Substitutions in a nanobody against TuaG

The target was TuaG, a bacterial glycosyltransferase of teichuronic acid biosynthesis, and the binder was a 121-residue nanobody. Every structure here, and every gain, loss or tie, was computed rather than measured.

Target sequence: MGDHDKSPDVSIITPVFNATPHLEETLNSVLAQSSPDWEHILIDDGSQDGSAAIIKRYAASDSRITLIRLEKNAGAAVARNAGIEAAKGRFIAFLDSDDLWLPEKLSAQVAFMESTGAALSYTGYEVMKEDGERTGEVSTAAASLSYRDMLRYNQIGCLTAMYDTRQVGKVYMPELRKRQDYALWLRILRQTGTARGLDQVLALYRQRSGSISRNKLDLIRYHWRLFREFEELSVARSAYYLAWNILGRLVKK

Starting nanobody: QWQLVESGGGLVQAGGSLRLSCTASGFTRPIYGMGWYRQTAGNEREWVAWIFTSGVTNYADSVKGRFTISRDNAKNTVYLQMNSLKPEDTAVYYCAALSPIPGQNWAYTYWGQGTPVTVSS

The two are predicted to dock like this:
């Protein structure tokens, strides 16, 4: 197929690892976008289920869909960075392989970024159960977020984020096994100072029915490393923002 | 047509260094990135390091701080500088390249034939 097609408005980055049973719903939500002007780059990070075959089938019937196959698992940061490297769009957006976008997501968010000049934006989202039942639980989008606001705790859902490569160039996920999306937002915000929120529910976040054991010490370790190594904050500032991250998870403010 | 030619493997004492290289040729489509994987007998290949054409690098936790991946764009060659080698680094090291398949809407990992590295204790 021709490499001479015009550049799309949005490159959509979806890392994939053993993503059945939800992957087709995610693909269909992108196909259902009211805007036609996108590419969807799915990075198969060594899946052993039918995920790659599903993506190949969709890519065969729609030239906007691209599979990048890593063949052996290299981790989510490598997968997302491979997608960012291949991206041709002005805007880069992220969608996990089990989440959904509502039909107006791309058109509304692109228009918002063009009208406001925002280099990084985010939206509201609603929580859905693993079977797709919408719960009515909504995460709203603050009108703006500063770098300092984001150091206190991550307020940008990955499935809602979009950034403008015309303003900041391509920005890549750092070498952080967890919280790499939070690290990316901080990296962009160091350049831009603020991100802008479109307070409209445009995405559906899927809860997994299986219990996910969270190691709180692991999350503390990754936040510490993020602040110290990637943001290069002093010991005192890193402790301050780590305390905020812990407190913010408890108070939700 | 396409080739990934590895070199630089061999036998080295623990604590020593080796430099692997991999030269890509014959690709008709852009190479998005290149990297290194390794495999021990009876196990699956495991990822070691990756470098994209942008210069962005990623490393497996087991090699961070000891291995450095770099790229010479003029020679279409990637290098893996392996320092402070340990016996557990003993493996066959495979070059990998990520490139679109001509005429298709997908990219695929292309593999070299592998170069053995042995680290004696």
């Amino acid at each position: 197929m021709g490499d001479h097609d015009k550049s799309p408005d949005v490159s959509i980055i979806t890392p994939v690892f053993n993503a059945t049973p939800h992957l087709e719903e995610t693909l269909n939500s992108v196909l259902a976008q009211s805007s036609p002007d996108w590419e969807h780059i799915l990075i198969d990070d060594g899946s052993q289920d039918g995920s790659a075959a599903i993506i190949k089938r969709y890519a065969a019937s729609d030239s906007r869909i691209t599979l990048i196959r890593l063949e052996k698992n290299a981790g989510a940061a490598v997968a997302r960075n491979a997608g960012i490297e291949a991206a041709k769009g002005r805007f880069i957006a992220f969608l996990d392989s089990d989440d959904l976008w509502l039909p107006e997501k791309l058109s509304a968010q692109v228009a918002f970024m063009e009208s406001t000049g925002a280099a990084l934006s985010y939206t509201g989202y609603e929580v859905m159960k693993e079977d797709g039942e919408r719960t009515g639980e909504v995460s709203t989008a603050a009108a703006s977020l500063s770098y300092r606001d984001m150091l206190r705790y991550n307020q940008i859902g990955c499935l809602t984020a979009m950034y403008d490569t015309r303003q900041v160039g391509k920005v890549y996920m750092p070498e952080l096994r967890k919280r790499q999306d939070y690290a990316l937002w901080l990296r962009i915000l160091r350049q831009t100072g603020t991100a802008r929120g479109l307070d409209q529910v445009l995405a559906l976040y899927r809860q997994r029915s299986g219990s996910i054991s969270r190691n709180k010490l692991d999350l503390i370790r990754y936040h510490w490393r993020l602040f110290r190594e990637f943001e290069e904050l002093s010991v005192a500032r890193s402790a301050y923002y780590l305390a905020w991250n812990i407190l913010g998870r408890l108070v939700k403010k | 047509q396409w080739q990934l030619v590895e070199s630089g493997g061999g036998l080295v004492q623990a604590g020593g260094s080796l430099r692997l290289s991999c030269t890509a040729s014959g690709f008709t489509r852009p190479i998005y990135g290149m990297g290194w994987y390794r495999q021990t007998a009876g196990n699956e290949r495991e990822w070691v390091a990756w470098i994209f054409t942008s210069g962005v690098t990623n490393y497996a936790d087991s090699v961070k701080g000891r291995f450095t991946i770099s790229r010479d764009n003029a020679k279409n060659t990637v290098y893996l500088q392996m320092n402070s080698l340990k016996p557990e680094d003993t493996a066959v090291y495979y070059c990998a390249a990520l490139s679109p398949i001509p005429g298709q809407n997908w990219a695929y990992t292309y593999w070299g034939q592998g170069t053995p590295v042995t680290v004696s204790s």

The site on TuaG centered on a strand (Ile65 to Arg69), the loop after it, a helix face (Val78 to Ala86) and a loop bearing Tyr172 and Glu175. The nanobody's CDR3 paired with the strand, while CDR2 covered the helix and the Tyr172 loop. Numbering runs sequentially along each chain, without an antibody scheme. Each variant was made from, and compared with, the best design so far, called the incumbent.

1. With Tyr108 to Asp in CDR3, the starting design was predicted to be far outperformed. Tyrosine had only grazed target Arg69, whereas aspartate lay against it and formed a salt bridge. That charge pairing probably outweighed the loss of a backbone hydrogen bond between binder Asn105 and target Leu67. Asp108 was carried forward.

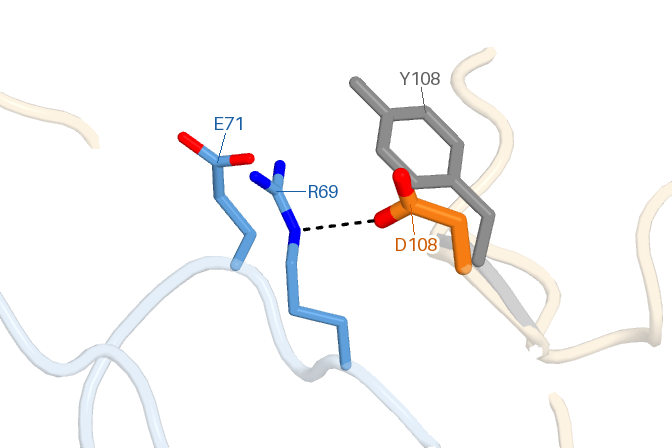
Tyr108 to Asp beside Arg69 and Glu71, with the old side chain gray, the new one orange and target residues blue. Dashes in these pictures mark polar contacts in a single prediction; the discussion ignores those that don't recur across predictions.

2. By the model's reckoning, the Asn58 to Met variant in CDR2 bound far more weakly than the incumbent. Asparagine had touched target Val78 and made a backbone hydrogen bond to Glu175. Methionine touched both, plus Ala77, but lacked the bond, suggesting that extra nonpolar contact could not replace a polar fit.

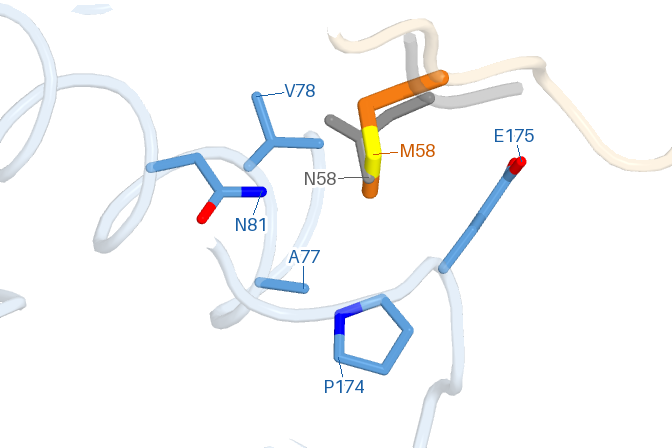
Asn58 to Met near target Ala77, Val78, Asn81 and Glu175.

3. The predicted change in binding for Thr53 to Arg in CDR2 was negligible. A hydrogen bond to target Glu85 became a salt bridge, whose benefit may have been offset by the cost of ordering a long, flexible side chain. Thr53 stayed.

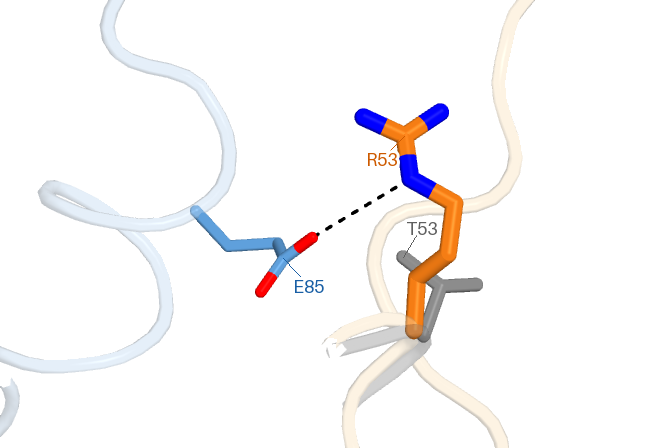
Thr53 to Arg beside target Glu85.

4. As a result of Phe52 to Val in CDR2, much predicted affinity was lost. The ring had spanned Val78, Asn81, Ala82 and Glu85 on the target helix, while valine reached only Asn81 and nearby Tyr172. Hydrogen bonds from binder Ser54 to target Glu85 and binder Thr109 to target Arg69 also disappeared. Valine was probably too small to cover the helix.

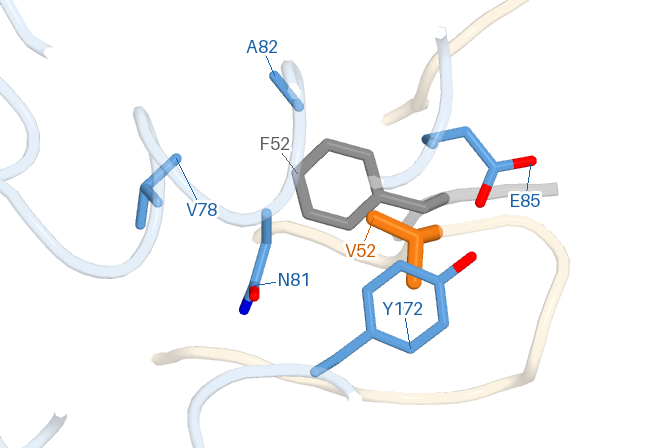
Phe52 to Val among target Val78, Asn81, Ala82, Glu85 and Tyr172.

5. Thr57 to Tyr in CDR2 seemed to diminish modelled affinity sharply. Both residues merely brushed target Glu175. Elsewhere, binder Asn105 regained its bond with target Leu67, and binder Thr109 lost its bond to Arg69. These contacts did not explain so large a drop.

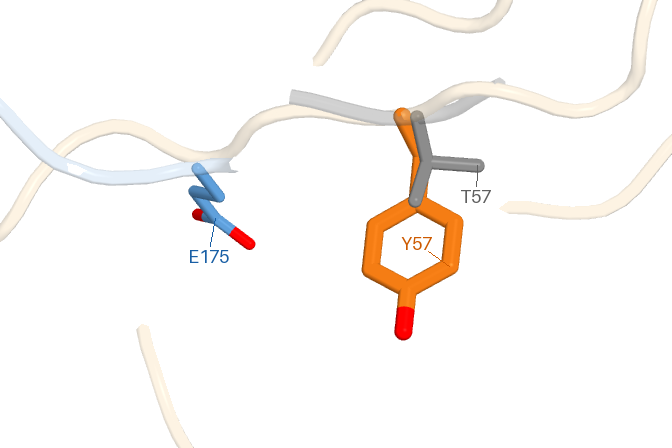
Thr57 to Tyr beside target Glu175.

6. With Tyr59 to Pro in CDR2, the incumbent was expected to remain the better binder. Tyrosine had rested against target Glu175, which proline scarcely reached, and binder Thr109 again lost its bond. Proline restricts the backbone and lacks an amide hydrogen, either of which may have disturbed this segment.

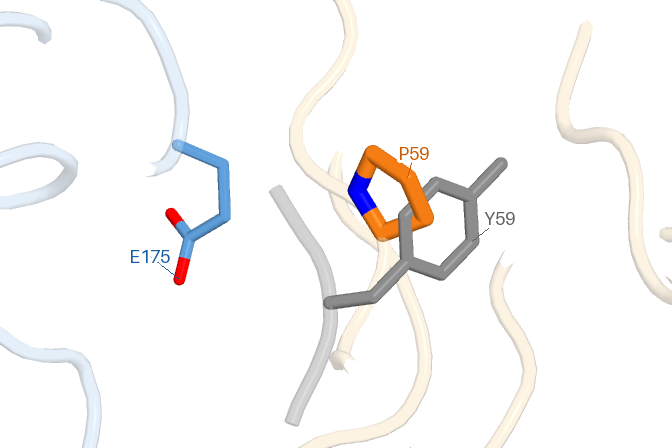
Tyr59 to Pro beside target Glu175.

7. The model judged the Phe52 to Ser variant a far weaker binder than the incumbent. It could not be placed reliably on the target, so its contacts were unknown. A small polar group presumably could not replace the ring on the helix.

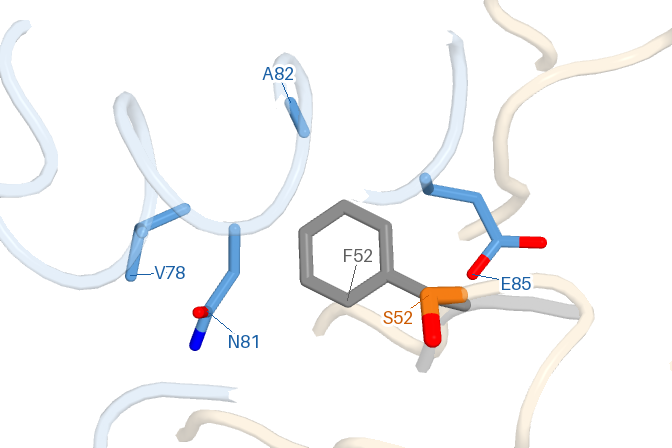
Phe52 to Ser with target Val78, Asn81, Ala82 and Glu85.

8. For Leu98 to Tyr in CDR3, the computed change in binding was a large decrease. Leucine had nestled against target Ile68 and Leu70, and the variant yielded no dependable binding arrangement. The larger, hydroxyl-bearing ring may not have fitted this hydrophobic patch.

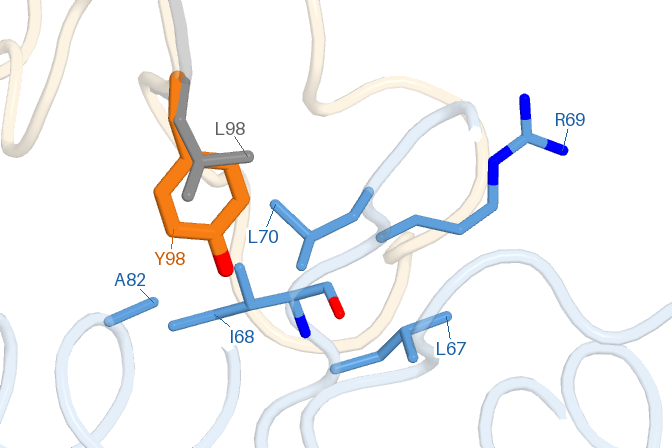
Leu98 to Tyr, laid onto the earlier design's pose, near target Ile68, Leu70 and Ala82.

9. As a result of Asp108 to Leu, predicted affinity fell. Leucine hardly met target Arg69 and could form no salt bridge. Binder Asn105 regained its Leu67 bond but left target Ala59, and binder Thr109 lost its bond. Since tyrosine had also fared worse than aspartate, negative charge was the likely advantage here.

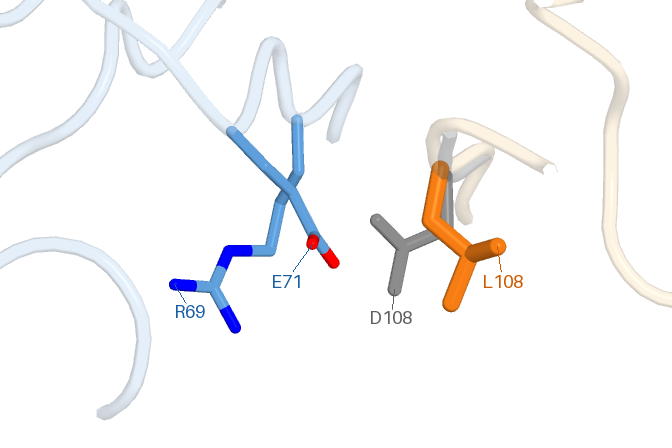
Asp108 to Leu beside target Arg69 and Glu71.

10. Asn58 to Thr appeared to reduce computed affinity greatly. Threonine touched target Glu175 without the backbone hydrogen bond, and both it and binder Trp47 lost contact with target Val78. The CDR3 bonds shifted as in variant 5. Together with methionine, this suggested that asparagine's particular shape and amide mattered.

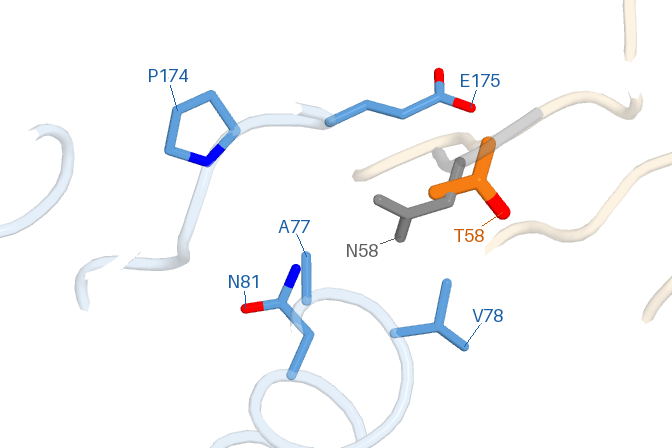
Asn58 to Thr near target Val78, Asn81 and Glu175.

11. With Phe52 to Gly, the incumbent was predicted to stay far ahead. Glycine left no side chain to cover the target helix, and no trustworthy placement emerged. All three smaller replacements thus pointed to a need for the ring's broad surface.

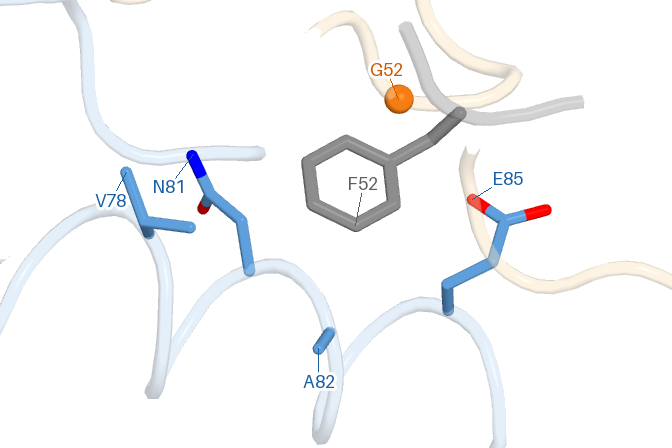
Phe52 to Gly with target Val78, Asn81, Ala82 and Glu85.

12. By the model's reckoning, the Trp106 to Ile variant in CDR3 bound more strongly than the incumbent. Both side chains lay against target Lys56 and Leu67. The shifts at binder Asn105 and Thr109 matched those in the unfavorable variant 9, so contacts alone did not explain the gain. Beta-branched isoleucine may have favored the extended backbone needed for strand pairing. Ile106 was carried forward.

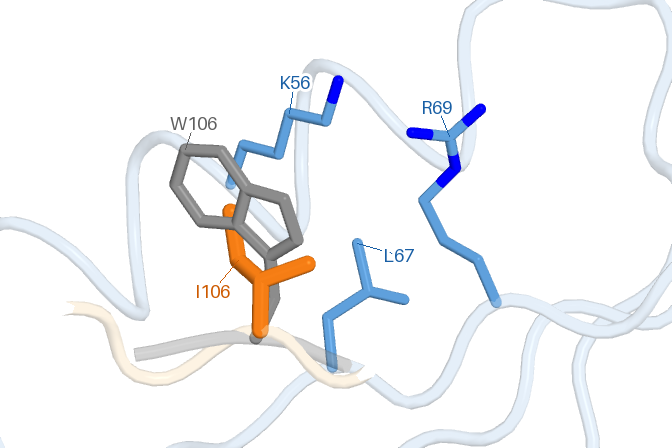
Trp106 to Ile near target Lys56, Leu67 and Arg69.

13. The predicted effect of Thr109 to Trp in CDR3 was a steep fall in binding. Threonine had only skimmed target Arg69 and Glu71, while tryptophan hydrogen-bonded to the Arg69 backbone and pressed against Leu70 and Glu71. The added contacts did not account for the loss, though the bulk may have strained the loop.

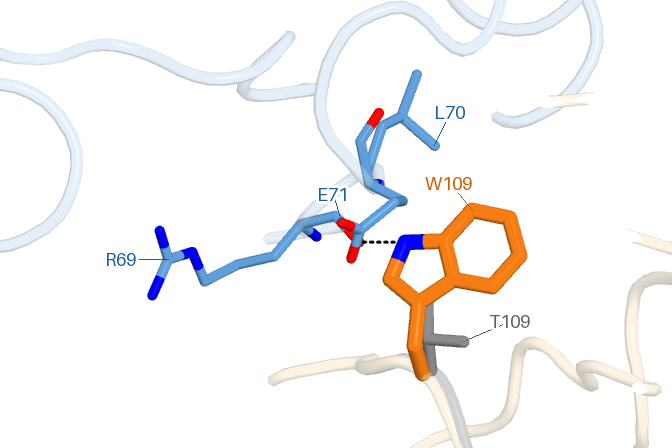
Thr109 to Trp beside target Arg69, Leu70 and Glu71.

14. As a result of Asn105 to Val in CDR3, modelled affinity was lost. The backbone bond with target Leu67 persisted, valine added contact with target Ala59, and binder Ile106 reached target Arg69. No contact vanished to explain the decline, but a polar side chain may have suited this spot better.

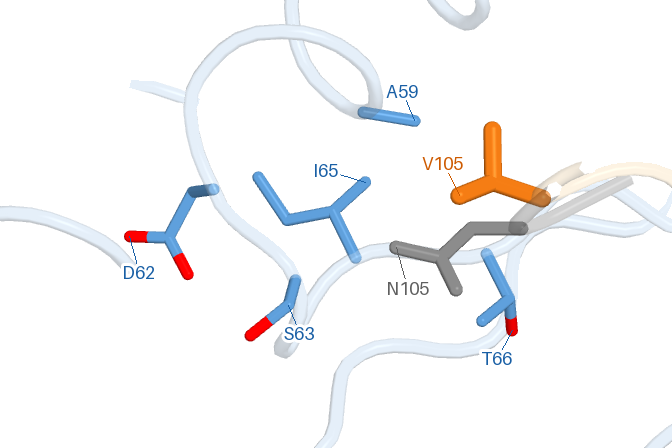
Asn105 to Val near target Ala59, Asp62 and Ser63.

15. Ser54 to Thr in CDR2 seemed to weaken predicted binding. Contact with target Tyr172 survived, but the backbone and side-chain hydrogen bonds to Glu85 did not, perhaps because the added methyl disturbed their geometry. Binder Tyr32 gained contact with Glu85 and binder Thr53 a hydrogen bond to it, apparently without compensating.

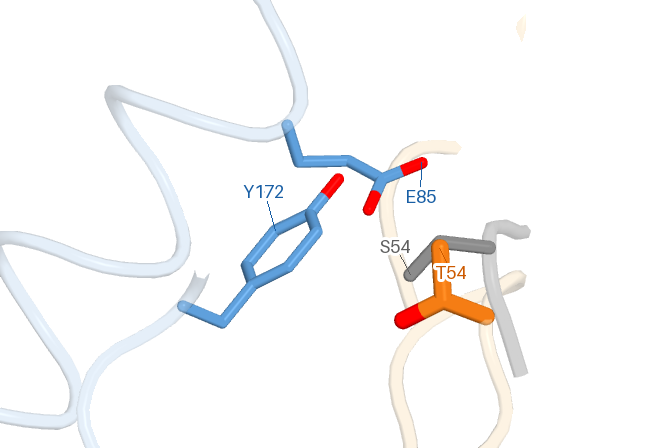
Ser54 to Thr beside target Glu85 and Tyr172.

16. With Ala107 to Ile in CDR3, the incumbent was predicted to be outperformed. Isoleucine kept the backbone bonds with target Leu67 and Arg69 and the contact with Ile68, and also reached Thr66, probably covering the strand more fully. Binder Thr109 gained a backbone bond with Arg69, binder Tyr32 met Glu85, and binder Tyr37 moved from target Glu71 to Lys72. Ile107 was carried forward.

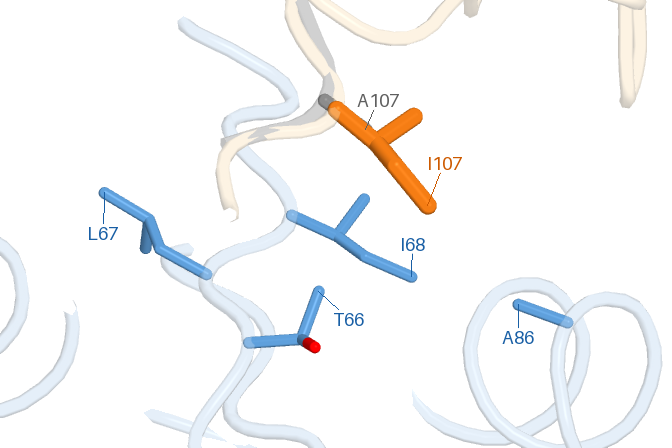
Ala107 to Ile near target Thr66, Leu67, Ile68 and Ala86.

17. The model rated the Ile107 to Trp variant a weaker binder than the incumbent. Tryptophan kept the strand contacts and reached target Ala86, but binder Tyr32 lost its own contact there, and binder Asp108 came close to the like-charged target Glu71. The ring was probably larger than the space comfortably allowed.

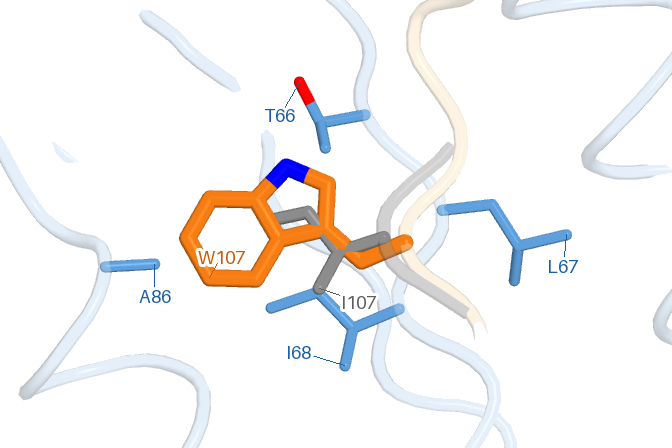
Ile107 to Trp near target Thr66, Leu67, Ile68 and Ala86.

The best design overall was variant 16, which combined Tyr108 to Asp, Trp106 to Ile and Ala107 to Ile. It was predicted to bind far better than the start, with a confidently modelled interface.

Final nanobody: QWQLVESGGGLVQAGGSLRLSCTASGFTRPIYGMGWYRQTAGNEREWVAWIFTSGVTNYADSVKGRFTISRDNAKNTVYLQMNSLKPEDTAVYYCAALSPIPGQNIIDTYWGQGTPVTVSS

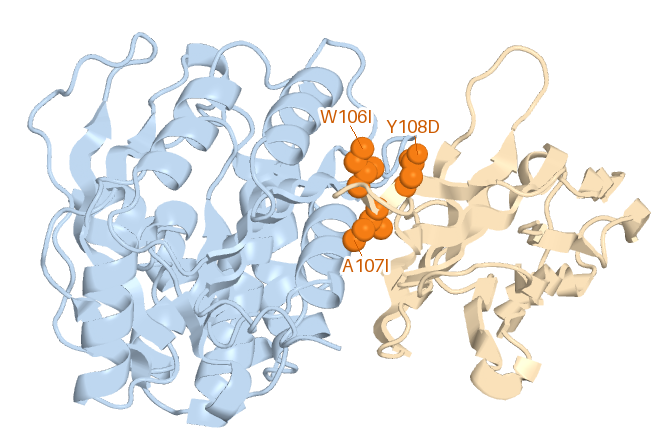
The final complex, with the target pale blue, the binder pale orange and side chains that differ from the start as orange spheres.

Along the target strand, the predictions favored a CDR3 paired backbone to backbone with Leu67 and Arg69, carrying isoleucine at binder positions 106 and 107 and aspartate at 108 to meet the arginine's charge. Binder Leu98 suited the hydrophobic patch of target Ile68 and Leu70. In CDR2, they favored the aromatic Phe52 across the helix, the small hydroxyl-bearing Ser54 at target Glu85, and Asn58 between target Val78 and Glu175. Position 53 accepted either threonine or arginine.

The predictions argued against shrinking binder residue 52, placing large aromatics at 57, 98, 107 or 109, and introducing threonine at 54, proline at 59 or valine at 105. They favored side chains matched in size and charge to this surface over those that simply touched more of it.